The target is a bacterial NADAR domain-containing protein.

Target sequence: MPVIHFYRAGDAYGVFSNFSRHPVTLKGKSWPTSEHYFQAQKFPGTDHEEEIRNAPGPGEAARMGRQRSRPLRPDWEQVKDDLMREVVLAKFTQHEELRRILLDTGDAELVEHTTNDAYWADGGDGSGRNMLGKILMEVREQLRRGA

Starting minibinder: GWTIPELERRFKRGLRRLKVVERRLRAVKARFRAAGGRSPALRREVRRVRAQVKKVENALSVLEHQLLALDDALDEANGLSTASWRQ

Co-folded model of the target and the binder:
């Protein structure tokens, strides 16, 4: 089984990172990256949501979404996977080149590879849940069926 | 290594540079299309400017990851959890 590791937006498969500079349209607005959208949904309907949408890059959006002073929605843990599914599907549907890249990975296992995240990524040692990689593979199958 | 303010300044400079090379890419792509998409010289120029855009994007990505790593290190130094409960 081939395995594709990705992490930095600038690497060979960096388009799988939420940091890749591919805008998405959701909630009637343009979001500079999928990371901007995902982090902003921690604070829906507040000024924090718009502030994060206007962050100068996905790294700052992520830093803002981690700030303890911001009023995290109480149901975040229940909705975060579906919000990630939503924005990943939007990204790979709205950008035809990205759709093609994702489909061209065939049946390869997609793994976000970093020591910094054991939920969305593999934790560096493969012990993490790799939820972003799993969602990318789900979207790959959805797009394959819609072809 | 660089401090957070130094990295933030470098990131802002990189964003300005990205806007410049993206504008250049749009201009050379427009010239390539106006020439009917058949000019080998313009095709080479499109490829060259695309490579410049990619180089700037890669540099920005490095700075963004450095900033996140420093934020995590500062939280640990201050006794704050860096667990991913807010991811």
């Amino acid at each position: 089984m081939p395995v594709i590791h990705f992490y930095r937006a600038g690497d060979a498969y960096g388009v799988f990172s939420n940091f890749s500079r591919h805008p998405v349209t959701l909630k009637g607005k343009s979001w500079p990256t999928s990371e901007h959208y995902f982090q902003a949904q921690k604070f829906p309907g507040t000024d924090h949501e718009e502030e994060i949408r206007n962050a100068p890059g996905p790294g700052e959006a992520a830093r803002m979404g981690r700030q303890r002073s911001r009023p995290l929605r109480p149901d975040w843990e229940q909705v975060k996977d579906d919000l990630m599914r939503e924005v990943v599907l939007a990204k790979f549907t709205q950008h035809e080149e990205l759709r093609r890249i994702l489909l061209d990975t065939g049946d390869a296992e997609l793994v976000e590879h970093t020591t910094n995240d054991a939920y969305w990524a593999d934790g560096g040692d493969g012990s993490g849940r790799n939820m972003l990689g799993k969602i990318l593979m789900e979207v790959r199958e959805q797009l394959r069926r819609g072809a | 290594g660089w401090t957070i303010p130094e990295l933030e300044r470098r990131f802002k400079r990189g964003l300005r540079r990205l806007k410049v090379v993206e504008r250049r890419l749009r201009a050379v792509k427009a010239r390539f299309r106006a020439a009917g998409g058949r000019s080998p010289a313009l095709r080479r120029e499109v490829r060259r400017v695309r490579a410049q855009v990619k180089k700037v994007e890669n540099a920005l990505s490095v700075l963004e990851h450095q900033l996140l790593a420093l934020d995590d290190a500062l939280d640990e130094a201050n006794g704050l959890s860096t667990a991913s409960w807010r991811q």

Every structure and effect described here is a computed prediction, with no binding measurements behind it.

Trial 1. What does F11→Y + D71→E + L80→D do to the starting binder? Its F11, in helix 1, rests on the target's G57. D71, in helix 2, forms a salt bridge with the target's R63, and L80, in the tail loop, grazes the target's R68.

Result: The variant is predicted to bind more weakly, so the start remains the working design. No reliable bound structure emerges. The longer acid may fit R63 less well, but any of the swaps could be responsible.

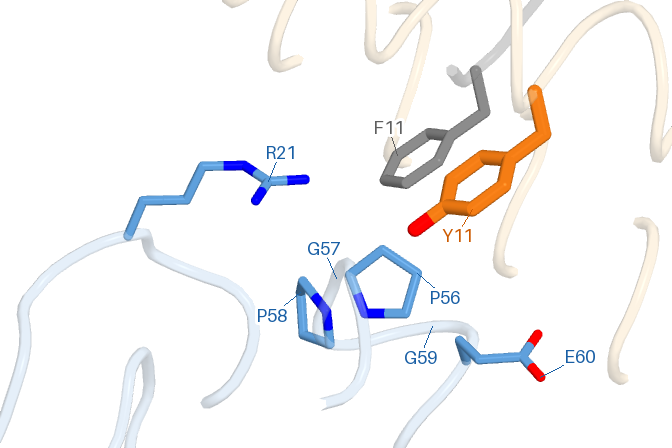
F11→Y near target P56, G57 and P58, with the old side chain gray, the new one orange and target residues blue, as in all the close-ups. Here and below, any dashes link polar atoms that lie close in one sampled model; the text follows the consensus of the predictions, so the two can differ.

Trial 2. What follows from E64→S + L80→Q? The binder's E64, in helix 2, lies against target F19, P58 and G59 and hydrogen-bonds to the G59 backbone. L80 lightly touches target R68.

Result: The predicted effect is negative, and the pair is dropped. The binder's placement is uncertain, though serine is plausibly too short to cover the surface that glutamate did.

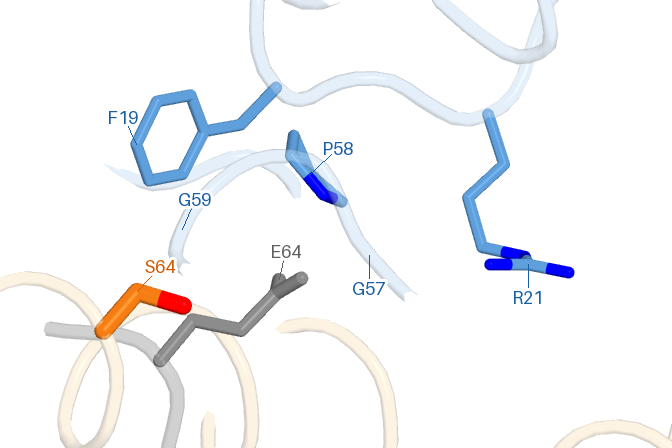
E64→S beside target F19, P58 and G59.

Trial 3. How does F11→M + L67→E fare? The binder's F11 meets target G57, while L67, in helix 2, leans on target R63.

Result: The modelled interaction gets weaker, with no dependable pose, and neither swap is kept. An acid near arginine looks attractive, but leucine may be useful as a nonpolar partner for the arginine's carbon chain.

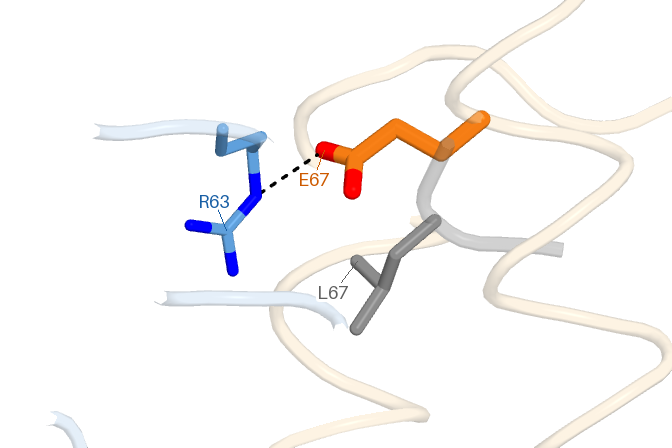
L67→E next to target R63.

Trial 4. What about N58→T + E64→N + L80→A? The binder's N58, in helix 2, touches target G10, E64 covers target F19, P58 and G59, and L80 brushes target R68.

Result: This is expected to be a much weaker binder and is set aside. It has no trustworthy pose to inspect. Shortening side chains at several sites may remove too much contact at once.

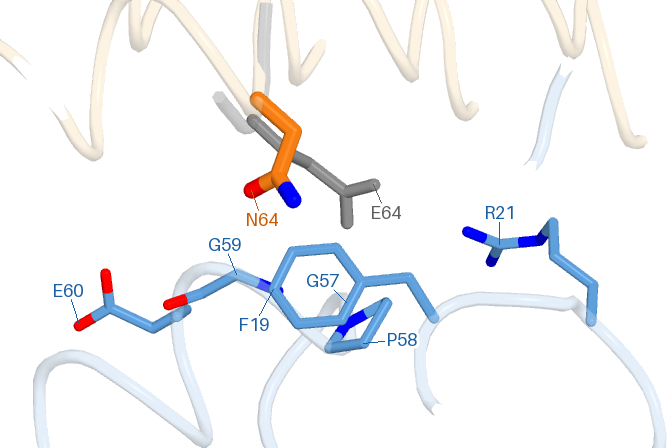
E64→N near target F19, P58 and G59, with the variant laid onto the earlier design's pose.

Trial 5. What happens with L67→N + L80→N? These binder leucines lie against target R63 and, more loosely, R68.

Result: The pair is expected to reduce affinity sharply and is discarded. The model cannot place the binder with confidence. Asparagine is close to leucine in size but polar, so lost nonpolar contact is a reasonable guess.

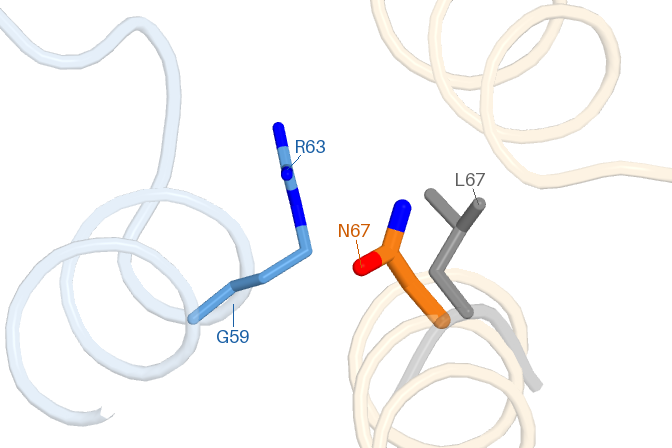
L67→N beside target G59 and R63.

Trial 6. How does the binder respond to E64→K + Q87→E? E64 accepts a hydrogen bond from the target's G59 backbone. Q87, the binder's last residue, hovers by a target patch that includes F38, K42, R66, W76, K80 and W120.

Result: The predicted effect is strongly negative, and the working design stands. No clear pose is found. Lysine cannot accept that hydrogen bond, and it brings positive charge toward an arginine-rich surface.

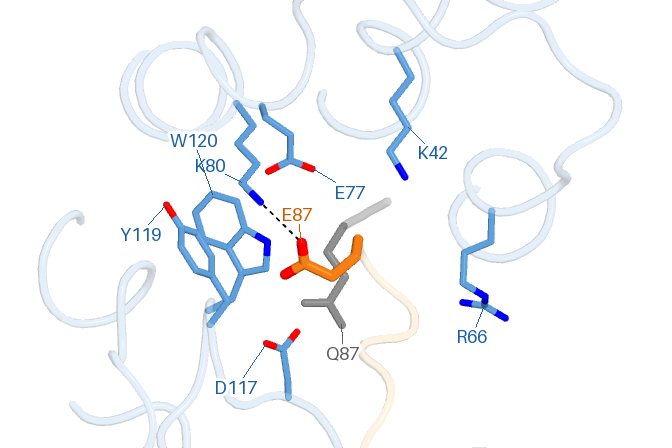
Q87→E near target K42, R66, K80 and W120.

Trial 7. What does L68→I + Q87→E do? The binder's L68, in helix 2, nestles among target F19, A62, R63 and R66, and Q87 makes only glancing contacts.

Result: Predicted binding is about the same, and the swaps are not adopted. I68 retains only target F19 and R63, E87 skims K42 and R66, and the binder's R86 loses its backbone hydrogen bond to target K42. Since Q87→E is tolerated here, E64→K is the likelier cause of the loss in trial 6.

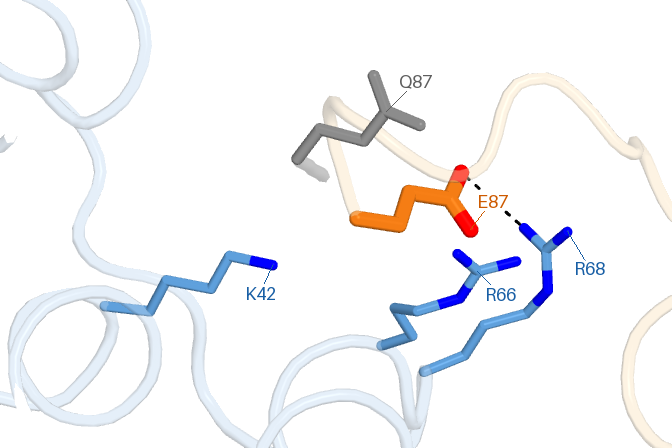
Q87→E near target K42, R66 and R68, with the old binder laid onto the new pose.

Trial 8. What comes of E8→N + L15→K + E64→F? In the binder's helix 1, E8 pairs with target R63 but sits close to the like-charged E60, and L15 touches target P56. E64 hydrogen-bonds to target G59.

Result: The modelled interaction is essentially unchanged, so the working design stays. The binder's N8 hydrogen-bonds to target R63, K15 forms a salt bridge with E60, and F64 lies against F19, G59, A62 and R63. Elsewhere, binder E22 gains a salt bridge to target R21, while binder H65 loses target Y7 and F19. Gains and losses may cancel, and an acid at 64 appears dispensable in this combination.

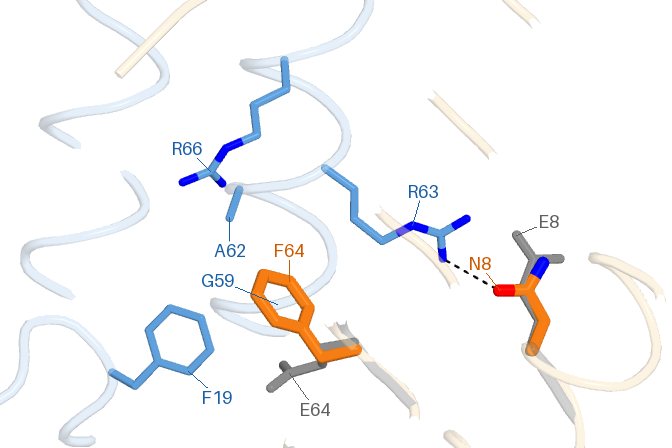
E64→F and E8→N with target F19, G59, A62 and R63, the old binder laid onto the new pose.

Trial 9. What is the effect of E64→W + D71→Y? The binder's E64 sits over target F19, P58 and G59, and D71 pairs with target R63.

Result: The variant is predicted to bind far more weakly and is dropped. Its pose is unresolved. Tyrosine gives up the salt bridge, and tryptophan may be too bulky where phenylalanine fitted.

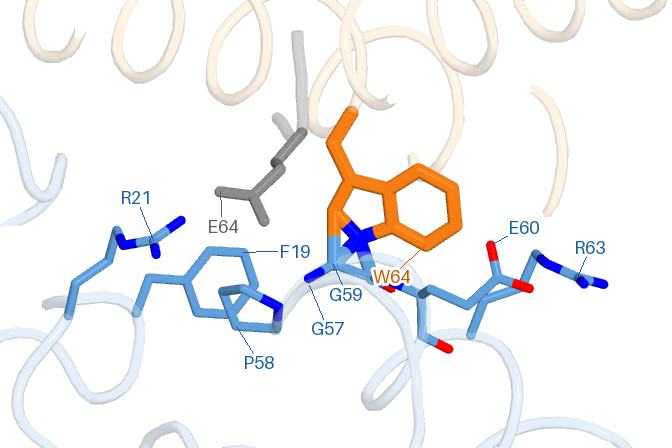
E64→W near target F19, P58, G59 and R63.

Trial 10. How does H65→W + R86→Q turn out? The binder's H65, in helix 2, rests against target Y7 and F19. R86, in the tail, touches target L72 and hydrogen-bonds through its backbone to K42.

Result: The swaps are expected to reduce affinity and are not kept. The larger ring might crowd the target's aromatics, but without a reliable pose the cause stays open.

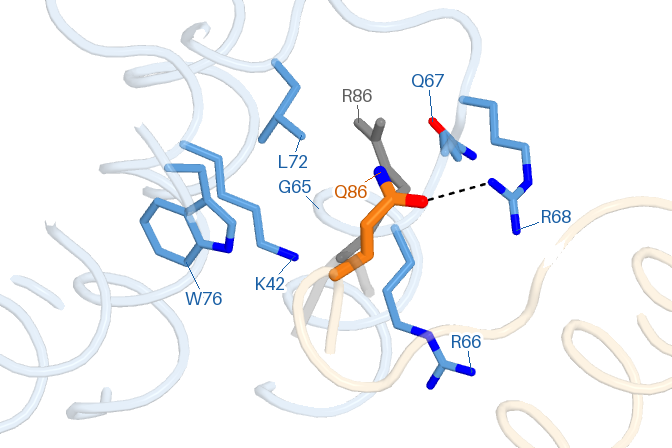
R86→Q near target K42, R66 and L72.

Trial 11. What about E57→D + L67→S + Q87→V? The binder's E57, in helix 2, just reaches target R21, L67 leans on target R63, and Q87 lies loosely near target K42 and W120.

Result: This is expected to be a weaker binder, and it too is left behind without a convincing pose. L67 is a suspect, as it makes the only firm contact among those replaced.

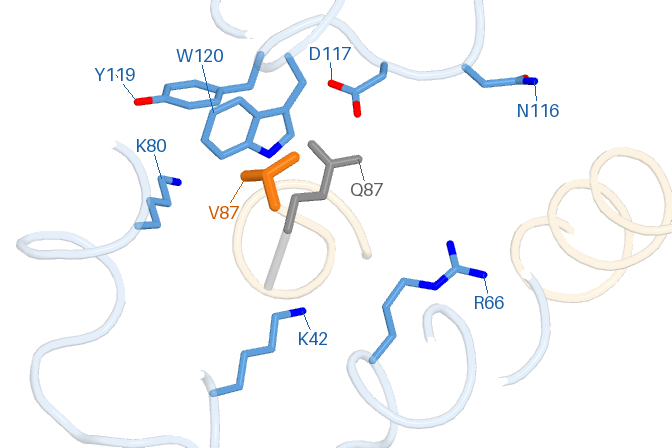
Q87→V near target K42, K80, Y119 and W120.

Trial 12. What follows from K54→R + R86→D + Q87→G? The binder's K54, in helix 2, skims target A9, G10 and D11. R86 contacts target K42 and L72, and Q87 is loosely held.

Result: The predicted effect is negative, so the working design is unchanged. The pose shifts. The binder's D86 meets target F38, forms a salt bridge with K80 and hydrogen-bonds to W120, but also approaches the acidic E77. R54 only grazes target G10, and G87 has no lasting contact. Repulsion or the shift may outweigh the new bonds.

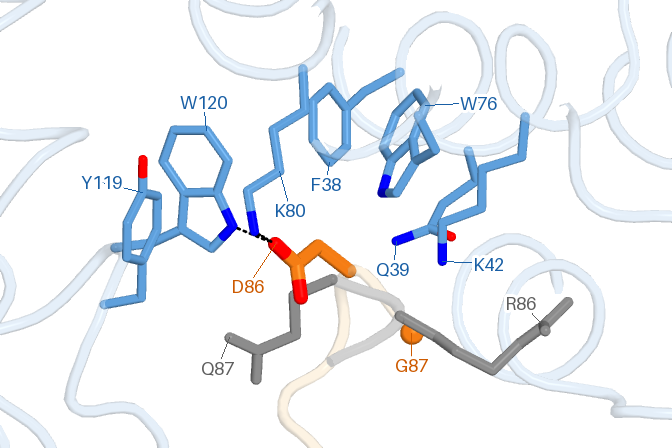
R86→D and Q87→G among target F38, K42, K80 and W120.

Trial 13. What does H65→K + D71→E + A83→E do? The binder's H65 touches target Y7 and F19, D71 pairs with target R63, and A83, in the tail, has no regular partner.

Result: The modelled interaction gets much weaker, and the set is discarded. No pose can be trusted. Lysine removes a ring from an aromatic patch, and D71→E also featured in the loss in trial 1, though neither is tested alone.

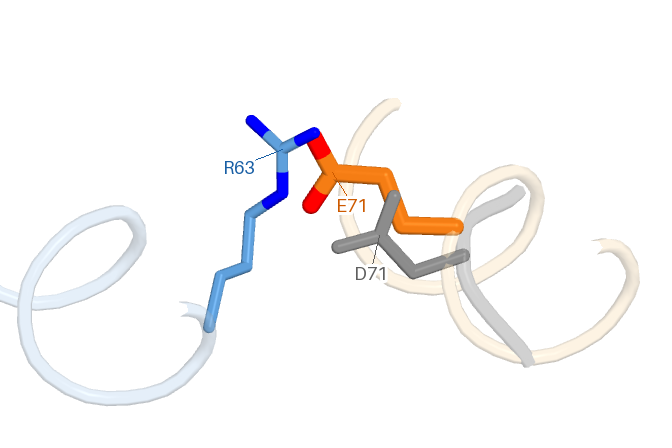
D71→E beside target R63, with the variant laid onto the earlier design's pose.

Trial 14. How does S61→D + Q87→F fare? The binder's S61, in helix 2, hydrogen-bonds to the backbone of target A9. Q87 brushes target residues including W76, D117, Y119 and W120.

Result: The pair is expected to enhance affinity and becomes the working design. The binder's D61 rests on target A9, while F87 settles against D117, Y119 and W120, its backbone hydrogen-bonding to W76 and W120. Binder R86 trades its bond to target K42 for one to the N116 backbone, binder E57 gains target R21, and binder E64 loses F19. A ring among the target's aromatics may anchor the tail, although the credit cannot be separated from S61→D.

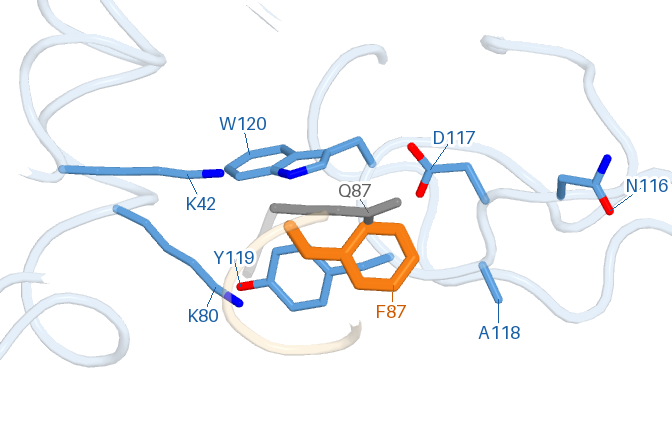
Q87→F with target D117, Y119 and W120.

Trial 15. What happens with L15→Y + H65→R + L80→Q? In the working design, L15 touches target P56, H65 lies against target Y7, R8 and F19, and L80 now rests on target R68.

Result: The variant is predicted to bind much more weakly and is not kept. The binder's Y15 still meets target P56, R65 hydrogen-bonds to Y7 and S17 while touching F19, and Q80 hydrogen-bonds to R68. These contacts do not explain the loss, though burying polar groups can cost more than their bonds repay.

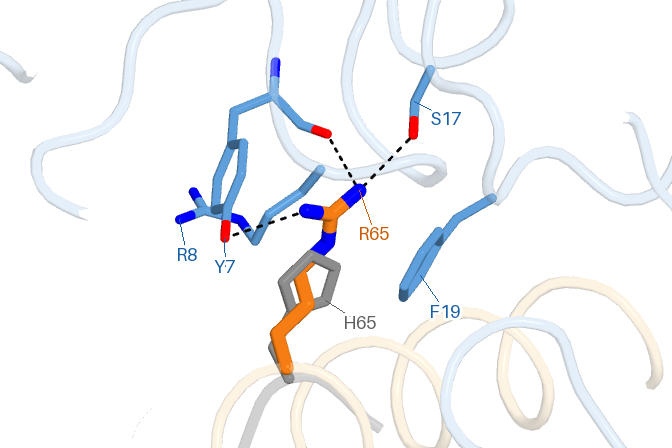
H65→R among target Y7, R8, S17 and F19.

Trial 16. And what of L15→Y + F32→Y + H65→R? The binder's L15 again starts on target P56, and H65 on Y7, R8 and F19. F32, in helix 1, makes no steady contact with the target.

Result: The predicted effect is negative, and the working design stays. The binder's Y15 keeps target P56, Y32 stays clear of the interface, and R65 touches F19 and hydrogen-bonds to Y7. The loss is smaller than in trial 15, hinting that L80 is worth keeping. The shared swaps remain suspect, perhaps because R65 places positive charge near target R8.

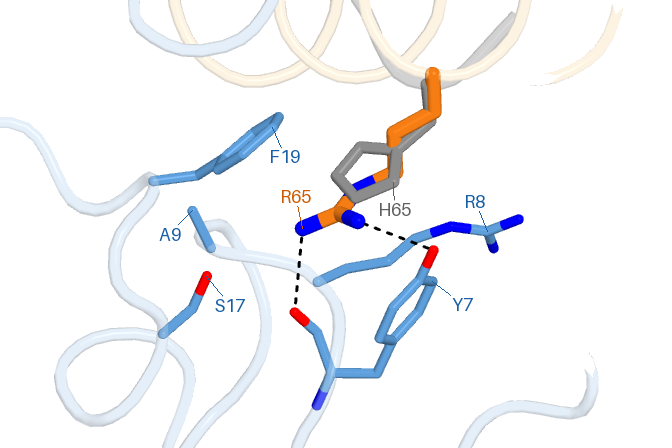
H65→R beside target Y7, R8 and F19.

Trial 17. What comes of D61→F + R86→T + F87→Y? The binder's D61 touches target A9. R86 bonds to the target's N116 backbone but presses against the like-charged R66, and F87 sits on target D117, Y119 and W120.

Result: The variant is predicted to bind more tightly and becomes the working design. The binder's F61 spreads across target Y7, R8, A9 and F19, and binder N58 gains hydrogen bonds to the target's G10 backbone and D11. Binder H65 gives up target Y7 and R8, and L68 gives up F19. T86 and Y87 touch the target only lightly. Broader nonpolar contact at 61 and relief of repulsion at 86 could both contribute.

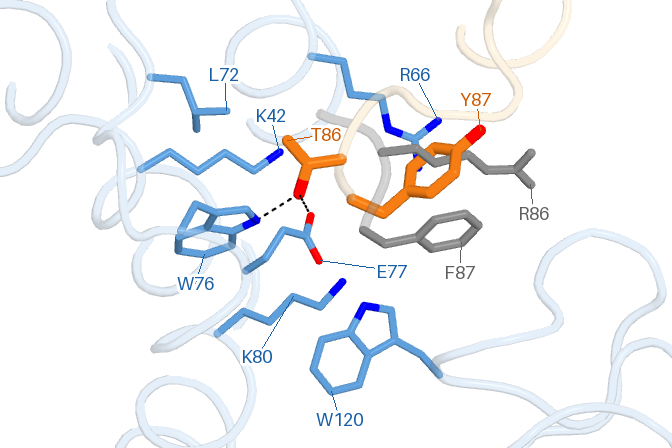
F87→Y and R86→T near target K42, R66, W76 and W120.

Trial 18. How does N58→Y + D71→Y turn out? The binder's N58 now lies against target R8 and G10 and hydrogen-bonds to G10 and D11, while D71 pairs with target R63.

Result: This is expected to be a far weaker binder, and the pair is dropped. No dependable pose remains. The bulky rings probably cannot reproduce the short-range polar contacts they replace.

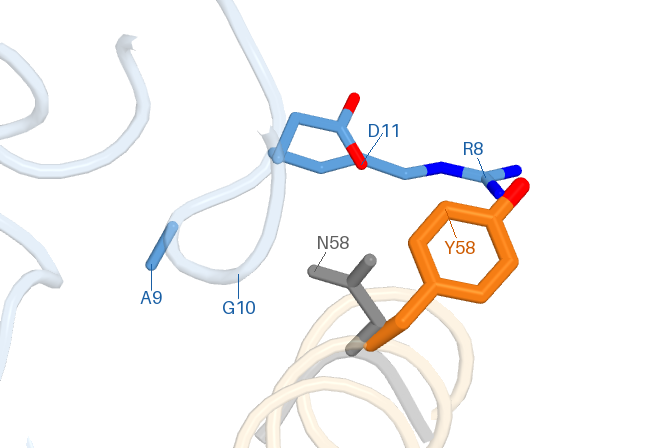
N58→Y near target R8, G10 and D11, with the variant laid onto the earlier design's pose.

The best design overall comes from trial 17 and differs from the start by S61→F + R86→T + Q87→Y. It is predicted to bind much more tightly than the start, with a confidently modelled interface.

Final sequence: GWTIPELERRFKRGLRRLKVVERRLRAVKARFRAAGGRSPALRREVRRVRAQVKKVENALFVLEHQLLALDDALDEANGLSTASWTY

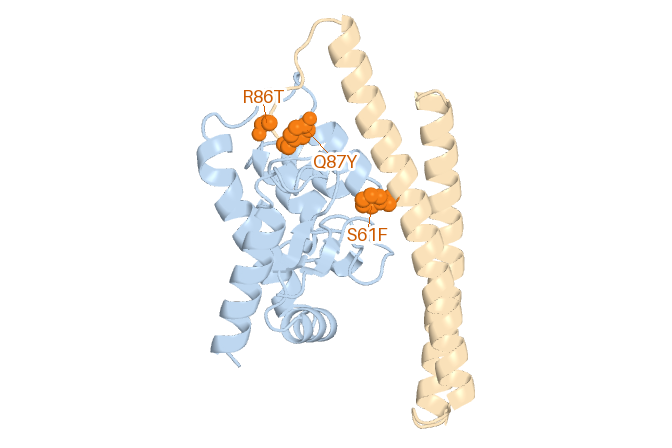
The final complex, with the target pale blue, the binder pale orange and the side chains that differ from the start as orange spheres.

The predictions favor a binder whose helix 2 carries most of the interface, although no swap was tested alone. Against the target's Y7 to D11 loop and F19, they favor a small hydrogen-bonding asparagine at 58, phenylalanine at 61 and histidine at 65. Glutamate at 64 suits the target's G59 backbone, with phenylalanine tolerated in one combination. Target R63 is best met by nonpolar leucines at 67 and 68 and by the acids E8 and D71. Binder F11 and L18 add nonpolar contact with target P56 and R21, while binder D75, L80, the S81 backbone and W85 surround target R68. At the tail's end, both improvements carry an aromatic residue at 87, and the best design has an uncharged residue at 86.

The predictions argue against combinations that put polar residues at 67 or 80, small residues, lysine or tryptophan at 64, or basic residues or tryptophan at 65, and against those that replace N58 or D71. Extra hydrogen bonds and salt bridges do not by themselves mean tighter predicted binding to this target.